Researcher: The target is the nitrogen regulatory IIA protein of the phosphotransferase system from Luminiphilus syltensis: MWRVEVSSKKRIFELAAEQIAEVEPDLSDDDIYTQLLAREKLGTTGLGQGVAIPHCRVEGCAQPLGCLITLDQAIPFDAPDNVPVDLLFVLLVPLEATQEHLDILAELAGRFSDPAYCSALRNAHSSADLLDSAVHSEAA

The starting design is a 64-residue minibinder: SPSPYIEVAPVPGGPRISEALDELLEALREAERRGGSEREKERLRRAIHAVFAEALRRFAESLQ

Predicted complex (target, then binder):
Amino acid sequence: MWRVEVSSKKRIFELAAEQIAEVEPDLSDDDIYTQLLAREKLGTTGLGQGVAIPHCRVEGCAQPLGCLITLDQAIPFDAPDNVPVDLLFVLLVPLEATQEHLDILAELAGRFSDPAYCSALRNAHSSADLLDSAVHSEAA
Amino acid sequence: SPSPYIEVAPVPGGPRISEALDELLEALREAERRGGSEREKERLRRAIHAVFAEALRRFAESLQ
């Protein structure tokens, strides 16, 4: 069986697109990949400190989907601090979205900008550990 | 043992989250470009991290 070694931004987008299309069969993995790459070309979605939040809108997307990815080896991502990325959260959303309530999110900045989430996710040593940290599941 | 871990789940409210991320990232880039105050840039960074944390929280709830 093919095992995917991830060494580049394009390969991580391909992998994410394939995994999302398995959950949402009405979407094309090629279309997801194309839209993620197109969004990234407008400006990096790397946040720094090894984290990226690739995101895009895709036509035909029935519900917003997240894809959490952890890498054993960080990859170059053109992040503003030039730190390679080993934690990615890919967000795929329907094409239509409203622009309401940005001020609400700014008000919540101090409450939901919890360094503990980032620390726990980064301190995970495997993808299974990361999932346990994110969902607080003992089953992992 | 180099293997990525990948999990996919719904993110309720994702369109608002995606739009907020785009707007806040662009605002931060603009503030950095024009030499805006450090307080302004820090407020934008905190807002971005809050949106990210909320996205993760909703993702984690969907996995349950």

Where does it sit?

Modeller: Its short strand pairs with the target's strand at Gly66, Leu68 and Thr70, and its two helices lie across the neighbouring surface. All structures and binding outcomes here are predictions, with no measured affinities behind them.

Researcher: Start with F59D. The binder's Phe59, in the second helix, rests on target Gly66, Leu68 and Phe89.

Modeller: The replacement is predicted to be strongly deleterious. No reliable pose emerges, probably because a short, charged side chain cannot cover this nonpolar patch.

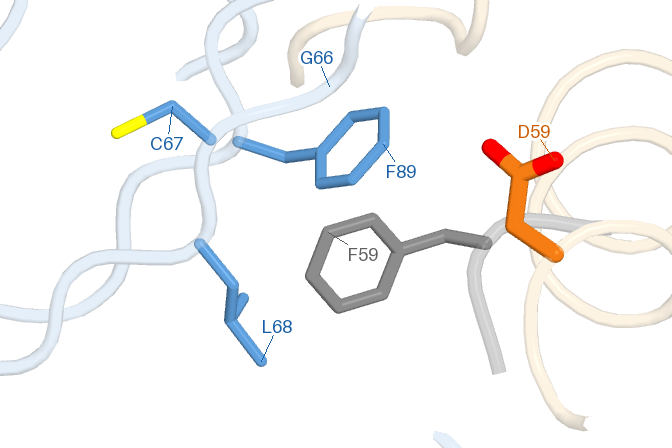
F59D overlaid on the earlier pose near target Gly66, Leu68 and Phe89, with the old side chain gray, the new one orange and target residues blue. Here and below, any dashes link polar atoms that lie close in one sampled model; some don't hold up in repeat predictions, and the text doesn't count them.

Researcher: What about G14L? Gly14, in the first helix, only grazes target Pro64, Leu91 and Val93.

Modeller: It is predicted to be neutral. Leucine merely brushes Pro64, and the binder's Val11 gains packing while its Pro15 loses some. Gly14 stays.

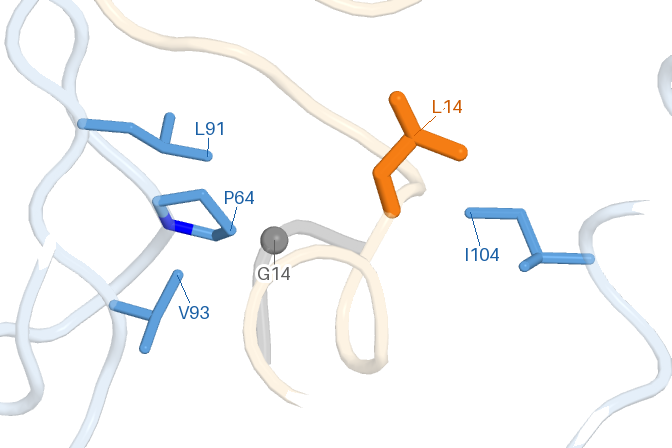
G14L beside target Pro64, Leu91 and Val93.

Researcher: And R16E? Arg16, in the same helix, lies against target Glu100 and His101, hydrogen bonding to the Glu100 backbone.

Modeller: This mutant is predicted to bind more tightly and becomes the best design so far. Glutamate contacts Glu100 and Ile104 and hydrogen bonds to the His101 backbone. It may fit the start of that target helix better, since helix amino termini tend to welcome negative charge.

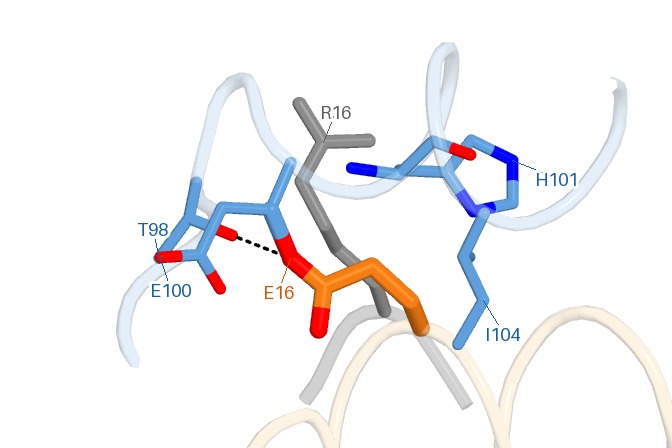
R16E with target Glu100, His101 and Ile104.

Researcher: With Glu16 in place, what does H49F do? His49, in the second helix, hardly reaches target Leu47.

Modeller: It is predicted to stabilize the complex greatly, so Phe49 is carried forward. The new ring makes no consistent target contact in this model, leaving the gain unexplained by the contacts.

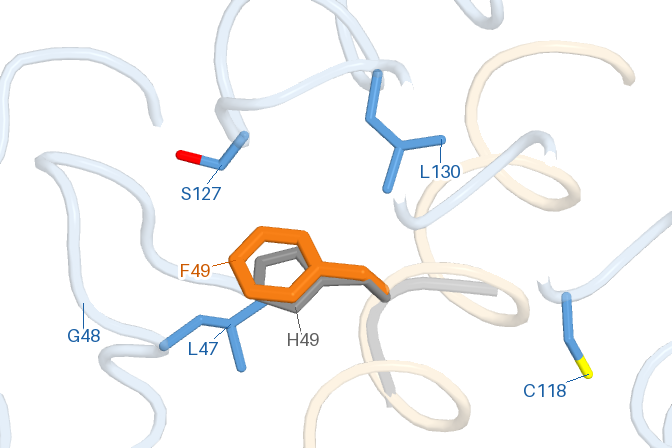
H49F near target Leu47, Cys118 and Leu130.

Researcher: How about I6T/S18R? The strand's Ile6 lies on target Leu15, Gln19, Cys67 and Ile69, and the first helix's Ser18 meets target Val93.

Modeller: The pair is predicted to be highly deleterious, and no dependable pose remains. Threonine may weaken the strand's hydrophobic packing, or arginine may be repelled by target Arg57. Their effects cannot be separated.

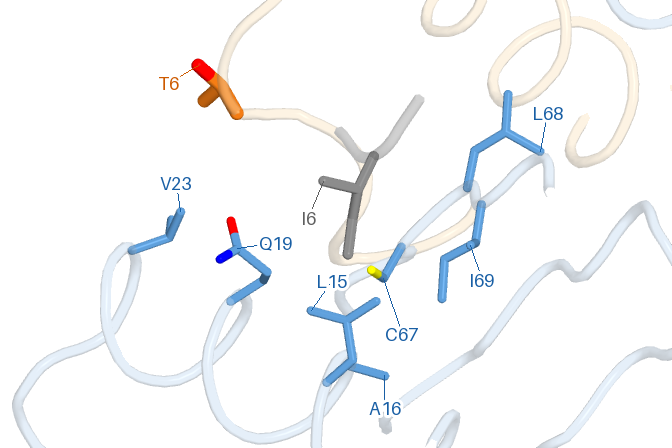
I6T overlaid on the earlier pose near target Leu15, Gln19, Cys67 and Ile69.

Researcher: And F49L/L56D, both in the second helix? Phe49 has no stable partner, while Leu56 sits against target Leu68, Phe89 and Ala134.

Modeller: This mutant is predicted to bind far more weakly, without a settled pose. Burying aspartate among nonpolar residues is a plausible cause, but losing the ring at 49 may contribute.

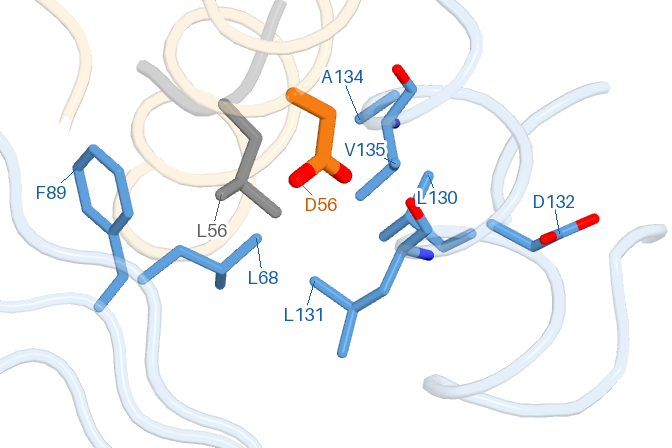
L56D overlaid on the earlier pose near target Leu68, Phe89 and Ala134.

Researcher: What does E61R do? Glu61, near the binder's carboxyl end, makes no lasting target contact.

Modeller: The charge reversal is predicted to be neutral and is not kept. Arginine only skims target Val135, suggesting a peripheral position.

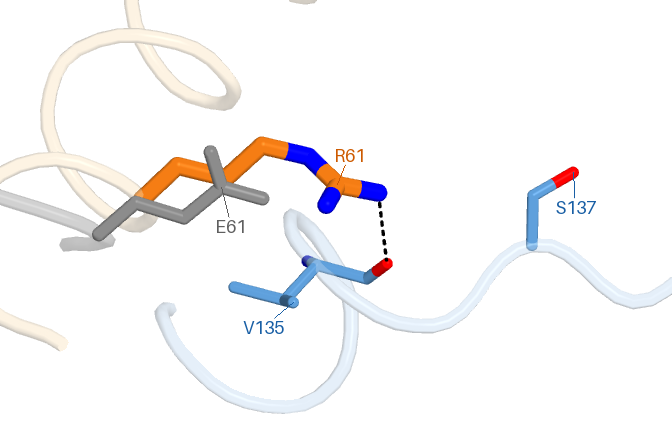
E61R near target Val135 and Ser137.

Researcher: What about F59M, again replacing the ring on target Gly66, Leu68 and Phe89?

Modeller: It is predicted to destabilize the complex severely. Methionine reaches the same residues, so the contacts alone do not explain it. With aspartate also faring badly, I infer that the patch favors a flat, rigid ring, and that hydrophobicity is not enough.

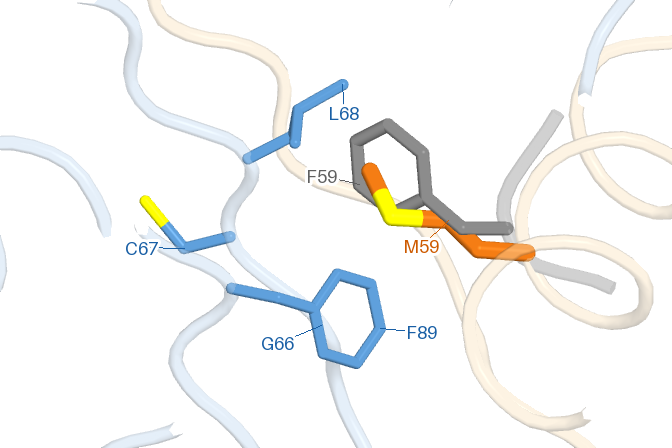
F59M against target Gly66, Leu68 and Phe89.

Researcher: Take V11I/F49H. Val11, in the loop after the strand, makes a backbone hydrogen bond with target Pro64 and touches Phe89 and Leu91. Phe49 has no regular contact.

Modeller: Together they are predicted to be very deleterious. Isoleucine keeps valine's contacts and adds target Gly66, and histidine meets target Leu47, but the binder's Tyr5 loses a backbone hydrogen bond to target Thr70. Undoing H49F could account for the loss, though V11I is not seen alone.

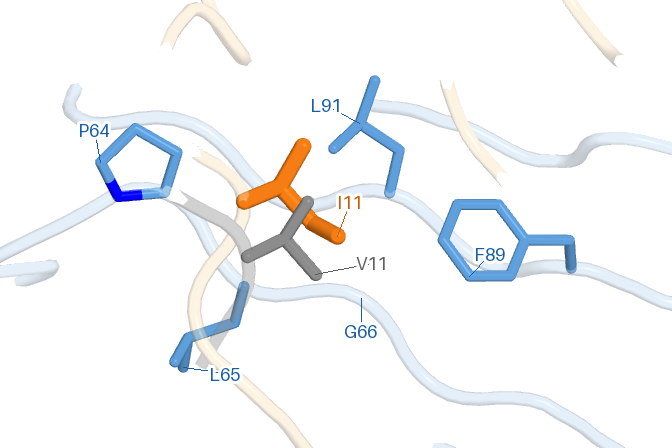
V11I among target Pro64, Gly66, Phe89 and Leu91.

Researcher: And S18F/L25F, in the first helix? Ser18 touches target Val93, while Leu25 is just within reach of target Arg39, Leu47 and His55.

Modeller: The mutant is predicted to bind more tightly and is now the best design so far. Phe18 spreads over target His55, Cys56, Arg57 and Val93, and Phe25 covers Thr45, Ile53 and His55. The added packing apparently outweighs the binder's Asp22 losing its salt bridge to Arg39 and hydrogen bond to His55. Neither ring can be credited individually.

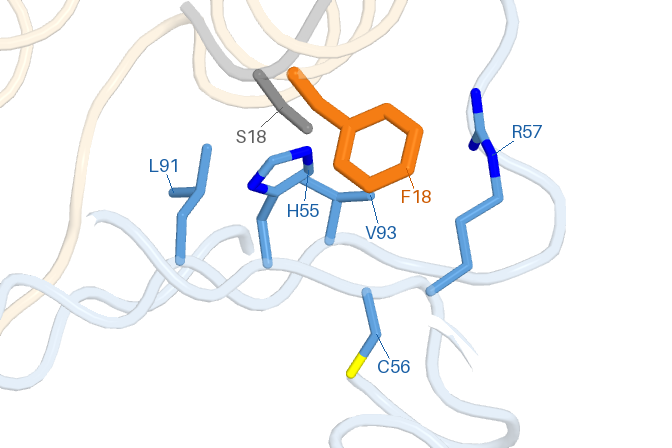
S18F with target His55, Cys56, Arg57 and Val93.

Researcher: Between those rings, Leu21 rests on target Ile53 and His55. How does L21H fare?

Modeller: It is predicted to destabilize the complex drastically. The model finds no convincing pose, perhaps because histidine's polar ring would be buried without suitable hydrogen bond partners.

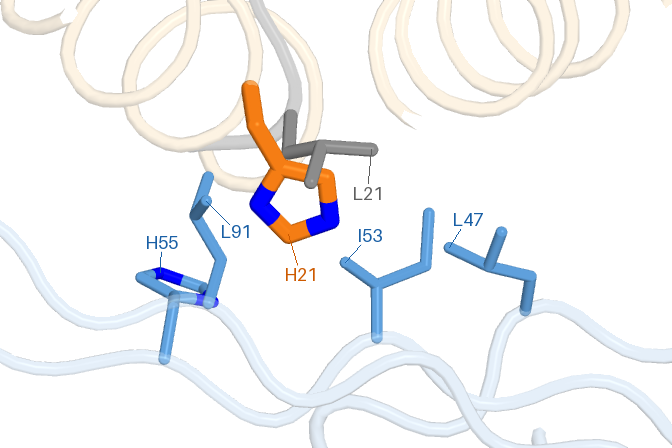
L21H near target Ile53, His55 and Leu91.

Researcher: What about F52Q? Phe52, in the second helix, nestles against target Val51, Ile53 and Phe89.

Modeller: Binding is predicted to be much weaker, again with no trustworthy pose. A polar amide is probably a poor filler for this hydrophobic pocket.

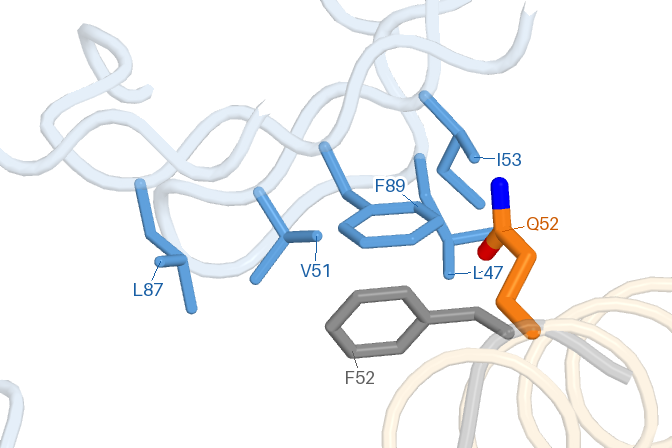
F52Q overlaid on the earlier pose near target Val51, Ile53 and Phe89.

Researcher: And F18Y, where the ring covers target His55, Cys56, Arg57 and Val93?

Modeller: It is predicted to be neutral. Tyrosine keeps the same partners, and its hydroxyl seems to add nothing. Phe18 stays.

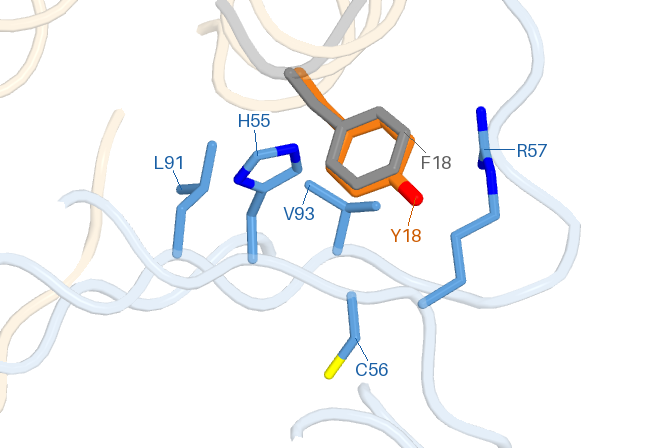
F18Y with target His55, Cys56, Arg57 and Val93.

Researcher: On the strand, Val8 meets target Gln19, Ile20, Val23 and Cys67. What does V8F do?

Modeller: It is predicted to leave binding about the same, so valine remains. The ring touches the same residues, suggesting room for bulk but no reward for it.

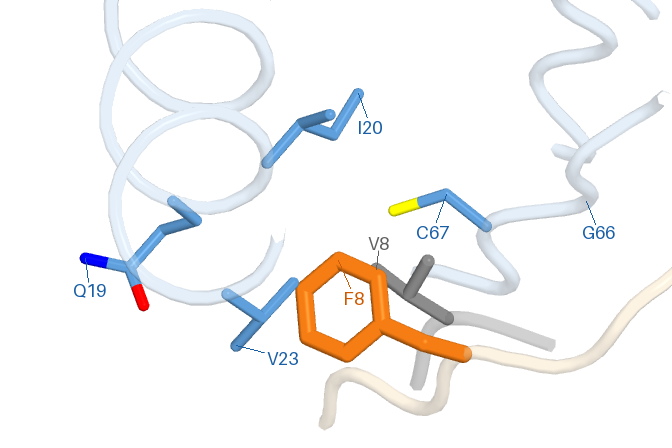
V8F beside target Gln19, Ile20, Val23 and Cys67.

Researcher: How about R57K? The binder's Arg57, in the second helix, touches target Ala134 and lies near the like charge of target Arg111.

Modeller: This replacement is predicted to be neutral and is not adopted. Lysine keeps the Ala134 contact and is no longer close to Arg111, so that repulsion probably costs little.

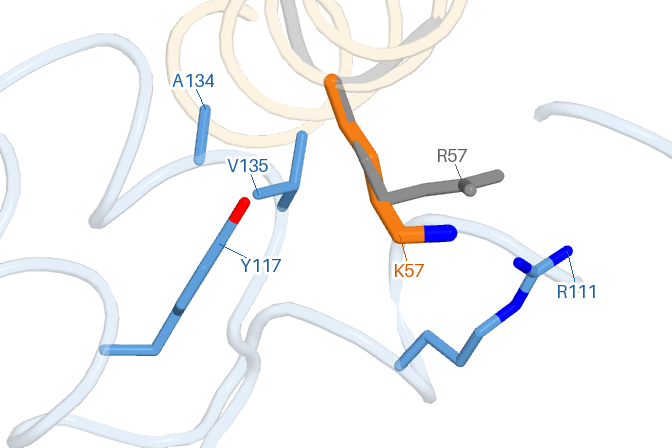
R57K near target Arg111 and Ala134.

Researcher: And E23D? Glu23, in the first helix, only brushes target Leu105.

Modeller: The complex is predicted to be about as stable as before, and Glu23 stays. Aspartate hydrogen bonds to target His101 and rests against it, but such a bond may simply replace one to water.

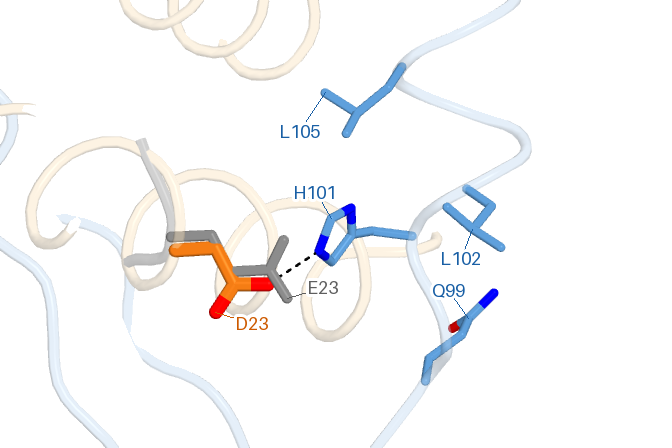
E23D near target His101 and Leu105.

Researcher: Next door, Asp22 now only grazes target Arg39 and His55. What about D22N?

Modeller: It is predicted to be neutral and is left out. Asparagine skims His55. With the salt bridge already gone, the charge presumably has little to do.

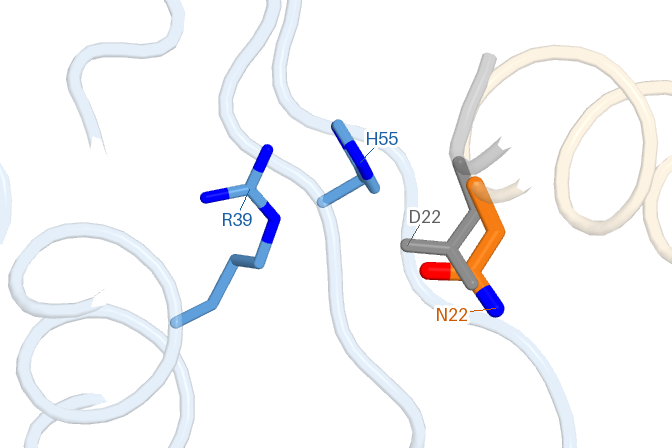
D22N near target Arg39 and His55.

Researcher: What about F52I/E61F? Phe52 sits on target Val51, Ile53 and Phe89, while Glu61 scarcely touches target Val135.

Modeller: The mutant is predicted to bind far more weakly. Isoleucine keeps Ile53 and reaches target Phe112 but loses Val51 and Phe89, while Phe61 settles on Val135. An underfilled pocket at 52 would agree with F52Q, although E61F may share the blame.

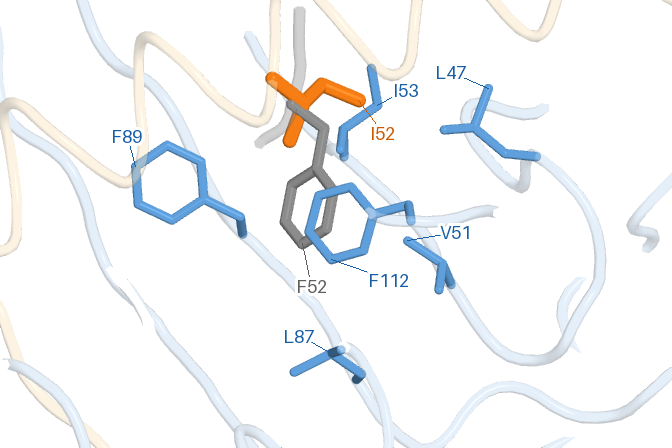
F52I among target Val51, Ile53, Phe89 and Phe112.

Researcher: And L56K? Leu56 now lies against target Leu68, Phe89, Leu130 and Ala134.

Modeller: It is predicted to be deleterious. Lysine retains only a glancing contact with Phe89. Together with the mutant carrying L56D, this suggests that the pocket disfavors either charge.

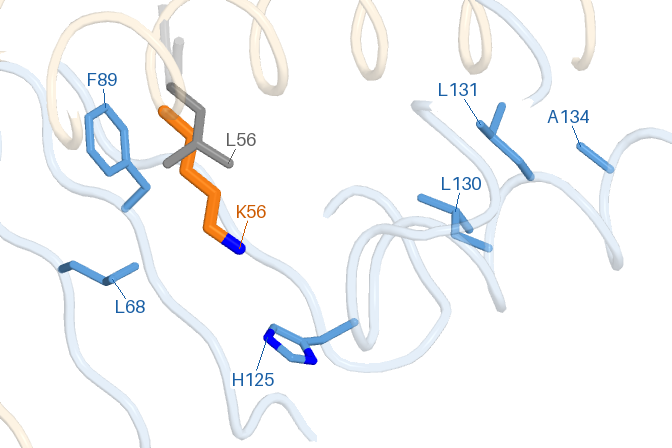
L56K among target Leu68, Phe89, Leu130 and Ala134.

Researcher: Which design comes out best overall?

Modeller: The one carrying R16E/S18F/L25F/H49F, which is predicted to bind far more tightly than the start: SPSPYIEVAPVPGGPEIFEALDELFEALREAERRGGSEREKERLRRAIFAVFAEALRRFAESLQ

Its interface is modelled with confidence. Here Phe49 does contact target Leu47, Cys118, Leu121 and Arg122, a possible clue to its benefit.

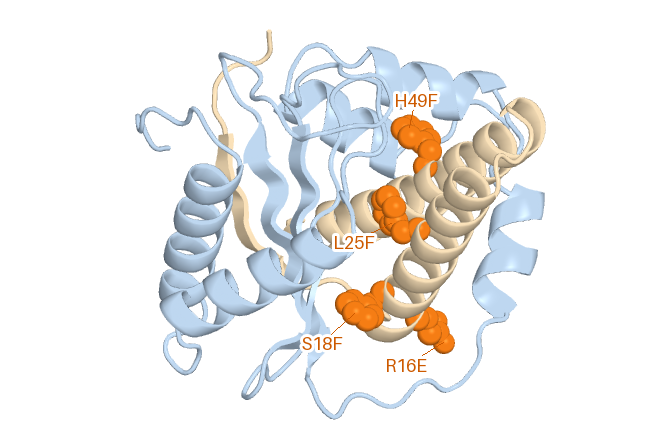
The final complex, with the target pale blue, the binder pale orange and side chains that differ from the start as orange spheres.

Researcher: So what does this target want from a binder?

Modeller: The predictions favor a strand paired with the target's Gly66 to Thr70 stretch, next to a close-fitting hydrophobic core. In the binder's second helix, they favor phenylalanine at 52 and 59 and leucine at 56, all around target Phe89, plus phenylalanine at 49. In the first helix, they favor leucine at 21 against target Ile53 and His55, flanked by aromatic rings at 18 and 25 taken as a pair, and glutamate at 16 near target His101.

Binder positions 8, 14, 22, 23, 57 and 61 each tolerate a replacement without predicted gain. The things to avoid are polar or charged side chains at 21, 52, 56 and 59, and giving up the rings at 52 and 59, even for other hydrophobic side chains.